# Fitting an antibody Fv to a bacterial serine hydrolase

The starting design is an antibody Fv modelled against a bacterial protein of the serine hydrolase family.

Target: MYLTRRIFLIHGWGGSPKNDWFPWAKEELSKSGFDVIVPEMPETNHPKIGLWTNKLKMVVGKPKRDDIFVGHSVGCQAILRYLETISDNVDKVVLIAPWWYLTLDKNEEQSDADPWLKADVDFDKVKSKANKFIAVFSDDDLYVPLQENGEFFKEKINPEILVENKMGHFTESDGVNKIPFLTKLVKQSFN

Starting design: VH: EVQLVQSGAEVKKPGESLRISCKGSGYTSTKYYIEWVRQMPGKGLEWMGDIKLLNSYTTYSPSFQGHVTISADKSISTAYLQWSSLKASDTAMYYCARADIGEPSQAEYWGQGTLVTVSS VL: DIVMTQTPLSLPVTPGEPASISCKSSQSKNGIPTTFNQLTWYLQKPGQSPQLLIYWVDDRFSGVPDRFSGSGSGTDFTLKISRVEAEDVGVYYCQNSQGRPLTFGQGTKLEIK

All structures and outcomes here come from prediction, and real binding may differ. Numbering runs sequentially along each chain. Binder residues are marked VH or VL, and unmarked residues are the target's.

VH lies over the target loops carrying D140, K166 and D174 to K178. CDR-L1 reaches the L146 to K154 helix and pairs backbone to backbone with strand residue I161. In CDR-L2, VL W56 rests on P180, F181 and K184, while VL D58 and VL D59 form salt bridges with K184. CDR-L3 meets D139, V163 and N165.

## Candidate 1

VH K52N + VH S105G + VL R100L is expected to reduce affinity. Originally, VH K52 pairs with D174, VL R100 pairs with D139, and VH S105 lies against N165. Losing the salt bridges may matter, but the mutant cannot be placed reliably, so the cause is uncertain. The starting design stays.

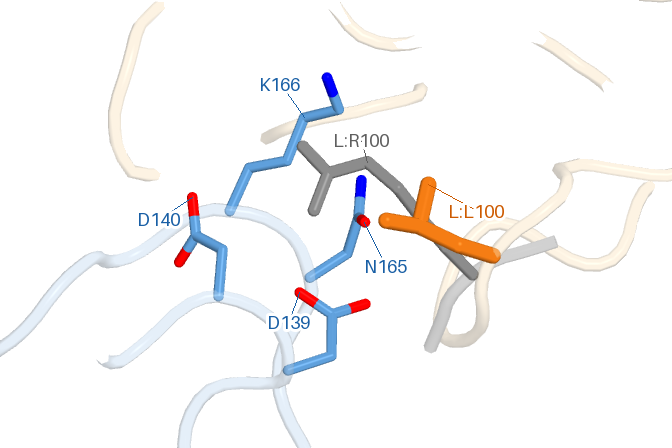
VL R100L beside target D139, D140, N165 and K166, with the old side chain gray, the new one orange and target residues blue. Here and below, any dashes link polar atoms that lie close in one sampled model; the text follows the consensus of the predictions, so the two can differ.

## Candidate 2

For VL N30L + VL L102D, the predicted effect is positive. Where asparagine only grazed the helix, VL L30 packs against L146 and hydrogen-bonds to Q147 through its backbone. VL D102 turns a marginal contact into a hydrogen bond with N165 and a salt bridge with K166, although it sits near the like-charged D139. VH D50 also engages K166. Either mutation could supply the gain, and both are kept.

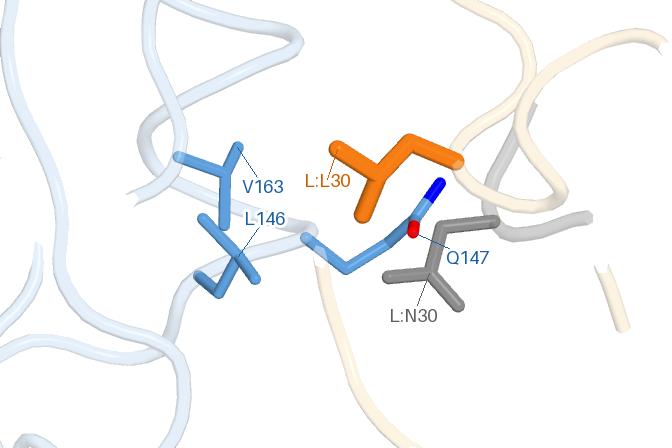
VL N30L with target L146, Q147 and V163.

## Candidate 3

VH I101W + VL N37L + VL S97G is expected to reduce affinity sharply. Beforehand, VH I101 packs on G175, VL N37 brushes L162 and E164, and VL S97 binds N165. Tryptophan may be too bulky here, but without a trustworthy pose this is conjecture. Candidate 2 remains the best design so far.

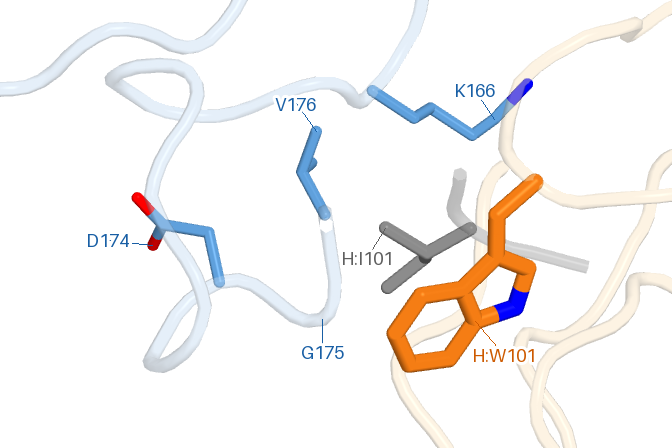
VH I101W near target K166, D174, G175 and V176.

## Candidate 4

VL S97A leaves predicted affinity about the same. Serine's packing and backbone hydrogen bond with N165 fade to a light touch, suggesting that they contribute little in this setting. The mutation is not retained.

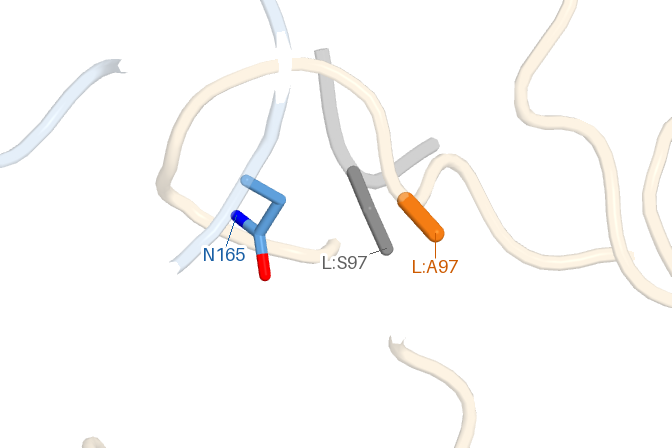
VL S97A next to target N165.

## Candidate 5

VL R100G is expected to enhance affinity. Arginine forms a salt bridge with D139 but also sits near the positive K166, whereas glycine hardly reaches D139. The neighbors rearrange: VH K52 gains bonds to D140 and the K166 backbone, while VH Y33 releases D140 and VH E35 releases K166. Relief of repulsion or crowding plausibly outweighs the lost ion pair. This becomes the best design so far.

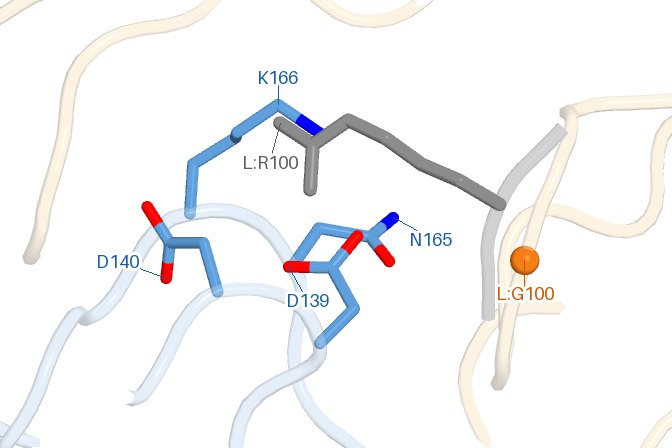
VL R100G among target D139, D140, N165 and K166.

## Candidate 6

The predicted effect of VH S105N is neutral. Serine has no persistent contact at this stage, and asparagine only skims E164, N165 and M167, apparently too lightly to matter. Serine stays.

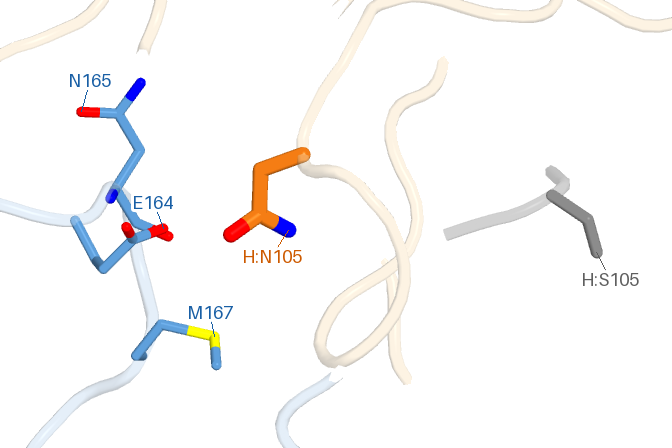
VH S105N near target E164, N165 and M167, with the old binder laid onto the new pose.

## Candidate 7

With VH T30N + VH G102N + VL I32F, the predicted effect is positive. Isoleucine only grazed G150 and I161, but the larger ring of VL F32 covers both, along with L146, Q147, E151 and K154. VH N102 replaces glycine's faint contacts with hydrogen bonds to N177 and to the backbone of N177 and K178. VH position 30 stays clear of the target. Fuller packing and new polar bonds are both plausible causes, and all three mutations carry forward.

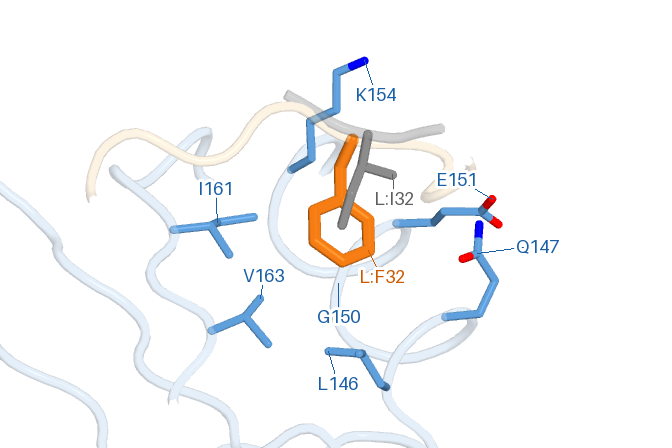
VL I32F with target L146, Q147, G150, E151, K154, I161 and V163.

## Candidate 8

VH D50L + VH P104A + VL F36P is expected to reduce affinity. VH L50 still touches K166 but cannot offset its charge, and VH A104 loses proline's packing on K166 and M167. VL position 36 has no stable contact before or after, though proline could strain the loop. Poorer accommodation of K166 is one likely cost. Candidate 7 stands.

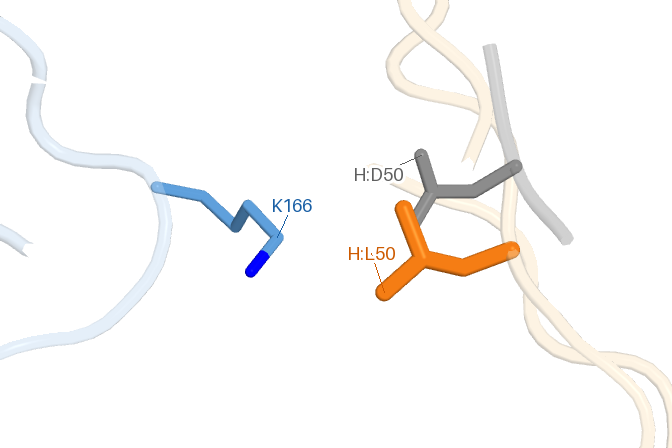
VH D50L beside target K166.

## Candidate 9

Little change in affinity is predicted for VH P104N + VL G31K + VL G100L. Replacing glycines that scarcely met the target, VL K31 packs on Q147 and E151, with a backbone hydrogen bond to Q147, and VL L100 packs on D139. VH N104, however, gives up proline's contacts with K166 and M167. Gains and losses may cancel, and none of the mutations is kept.

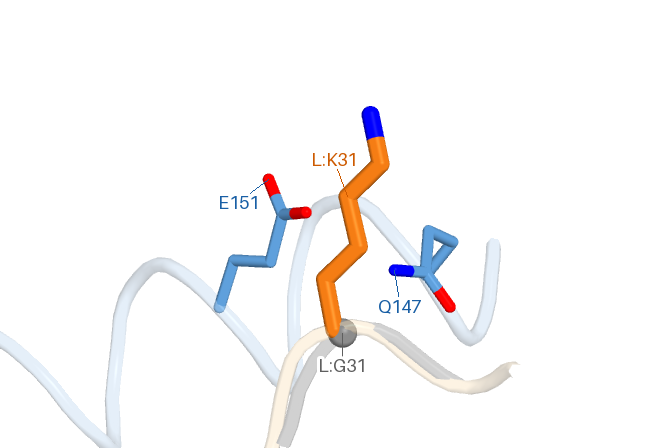
VL G31K with target Q147 and E151.

## Candidate 10

The predicted effect of VL T34E + VL W56E + VL Q98A is negative. VL E56 trades tryptophan's packing on P180 and F181 for a salt bridge with K184, probably a poor exchange on a nonpolar patch. VL A98 largely loses glutamine's contact with V163, while VL position 34 still packs on I161. Candidate 7 remains the best design so far.

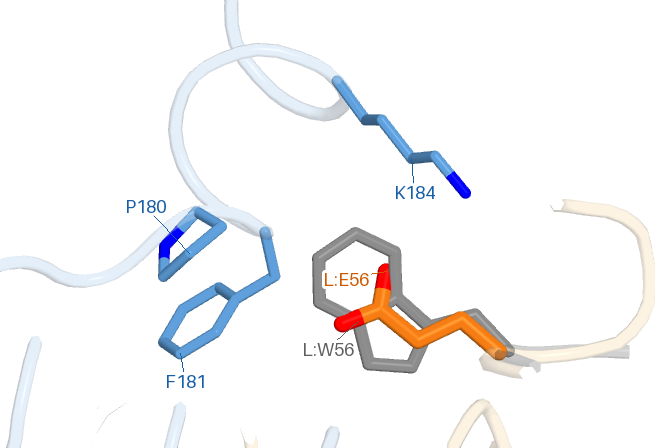
VL W56E facing target P180, F181 and K184.

## Candidate 11

VH E35T + VL L30N is expected to reduce affinity. Restoring asparagine at VL position 30 removes the packing on L146, and VH T35 loses glutamate's tenuous contact with K166. The result fits a preference for leucine beside L146, though the lost charge may also count. Both mutations are dropped.

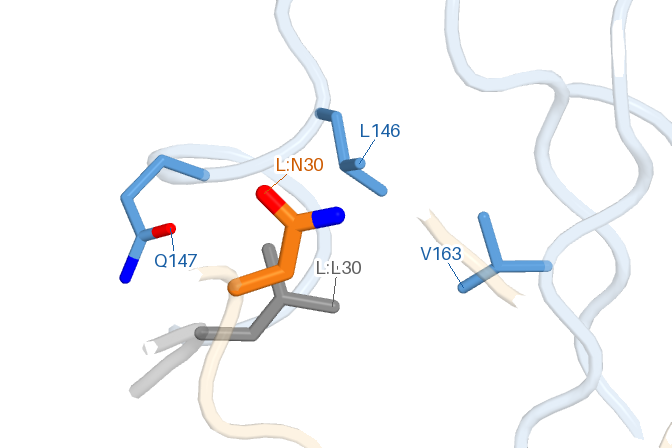
VL L30N with target L146, Q147 and V163.

## Candidate 12

VL G31K + VL G99L is expected to enhance affinity. Lysine again improves on glycine's faint contacts, packing on Q147 and E151 and binding Q147 through its backbone. VL L99 brushes L146 and V163 as well as D139, which glycine already grazed. The lysine contacts are the clearer change, but candidate 9 had them without a net gain, so the accompanying mutations seem to matter. This is now the best design so far.

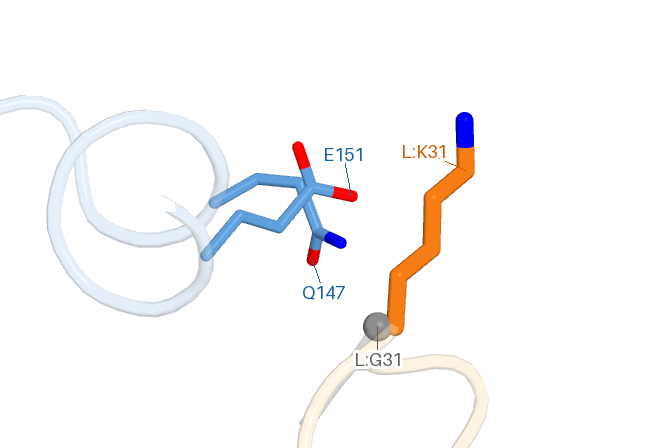
VL G31K alongside target Q147 and E151.

## Candidate 13

For VH Y33F + VL P101T + VL D102L, the predicted effect is positive. VH F33 keeps tyrosine's packing on K166 without its hydrogen bond. VL L102, the original residue, gives up the salt bridge to K166, which gains a hydrogen bond from VH T59. VH L54 regains contact with D174, and VL position 101 stays off the target. These exchanges do not clearly explain the gain. All three mutations are kept.

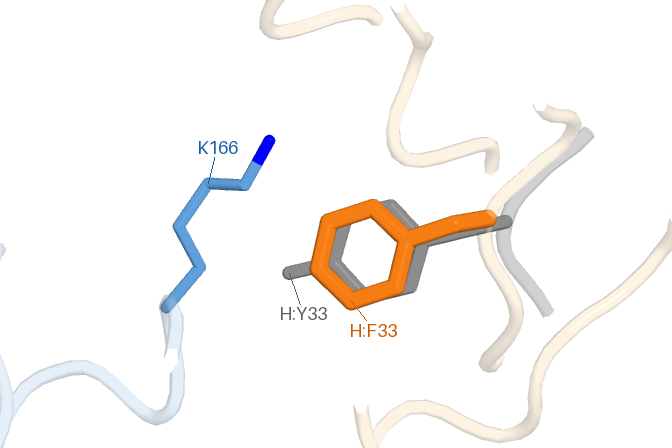
VH Y33F against target K166.

## Candidate 14

VH F33V + VL T34R + VL L102D is expected to reduce affinity. The smaller VH V33 still touches K166, and VL R34 packs on V163 where threonine met I161. VL D102 finds no lasting partner this time. VH T59 lets go of K166, VL F36 of F181 and VL W56 of P180, suggesting a looser overall fit. Candidate 13 stands.

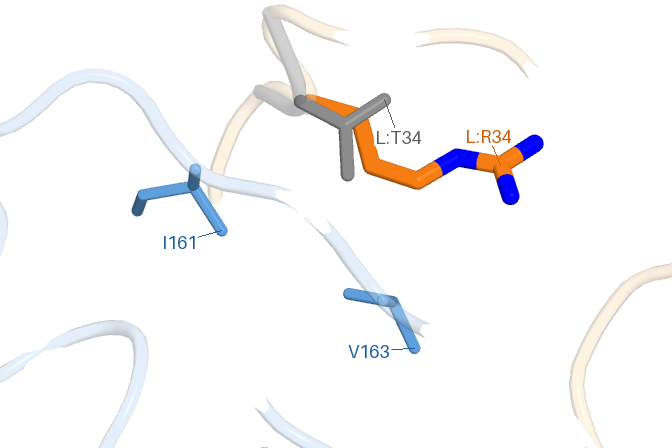
VL T34R near target I161 and V163.

## Candidate 15

The predicted effect of VL K29N + VL L30N + VL W56I is strongly negative. VL N29 loses lysine's backbone bond to Q147, and VL N30 binds Q147 instead of packing on L146. VL I56 holds K184 but abandons P180 and F181, and VL T35 loses a hydrogen bond to the I161 backbone. Uncovering both nonpolar patches probably contributes. The mutations are discarded.

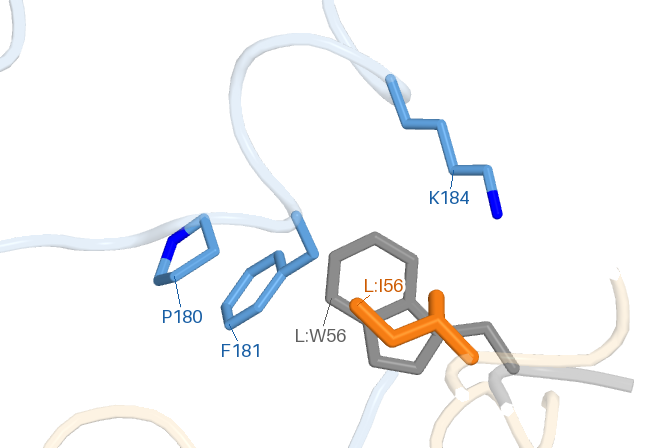
VL W56I facing target P180, F181 and K184.

## The resulting design

Candidate 13 is the best overall, with a confidently modelled interface and a predicted affinity far above that of the starting design.

Final design: VH: EVQLVQSGAEVKKPGESLRISCKGSGYTSNKYFIEWVRQMPGKGLEWMGDIKLLNSYTTYSPSFQGHVTISADKSISTAYLQWSSLKASDTAMYYCARADINEPSQAEYWGQGTLVTVSS VL: DIVMTQTPLSLPVTPGEPASISCKSSQSKLKFPTTFNQLTWYLQKPGQSPQLLIYWVDDRFSGVPDRFSGSGSGTDFTLKISRVEAEDVGVYYCQNSQLGTLTFGQGTKLEIK

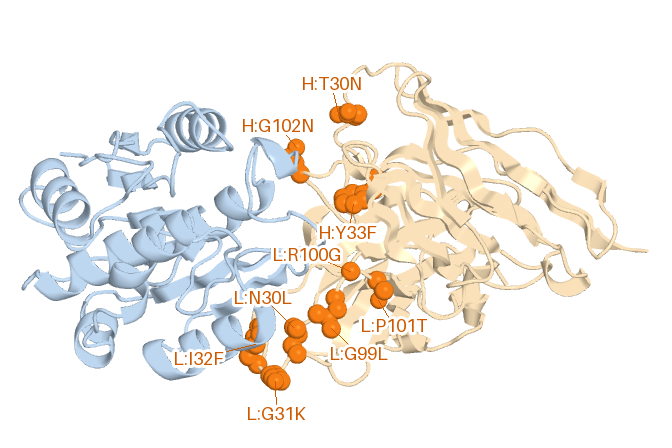
The final complex, with the target pale blue, the binder pale orange and side chains that differ from the start shown as orange spheres.

## What the target wants

The predictions favor nonpolar cover along the target's helices and strand: VL L30 on L146, VL F32 across L146, G150, I161 and V163, VL F36 on L162, F181 and L185, and VL W56 on P180 and F181. Backbone pairing with I161 anchors CDR-L1, VL K31 lies along Q147 and E151, and the acidic VL D58 and VL D59 meet K184.

Among the loops, they favor surrounding K166 with the acidic VH D50, aromatic VH F33 and polar VH T59. VH P104 packs on M167, and VH N102 supplies hydrogen bonds at N177 and K178.

They argue against arginine near K166 at VL position 100, where glycine does better, against asparagine at VL position 30, and against replacing VL W56 with a smaller or charged residue. An extra salt bridge is no guarantee of improvement. Apart from VL R100G, these preferences rest on combined mutations or modelled contacts, so the share of each position remains an inference.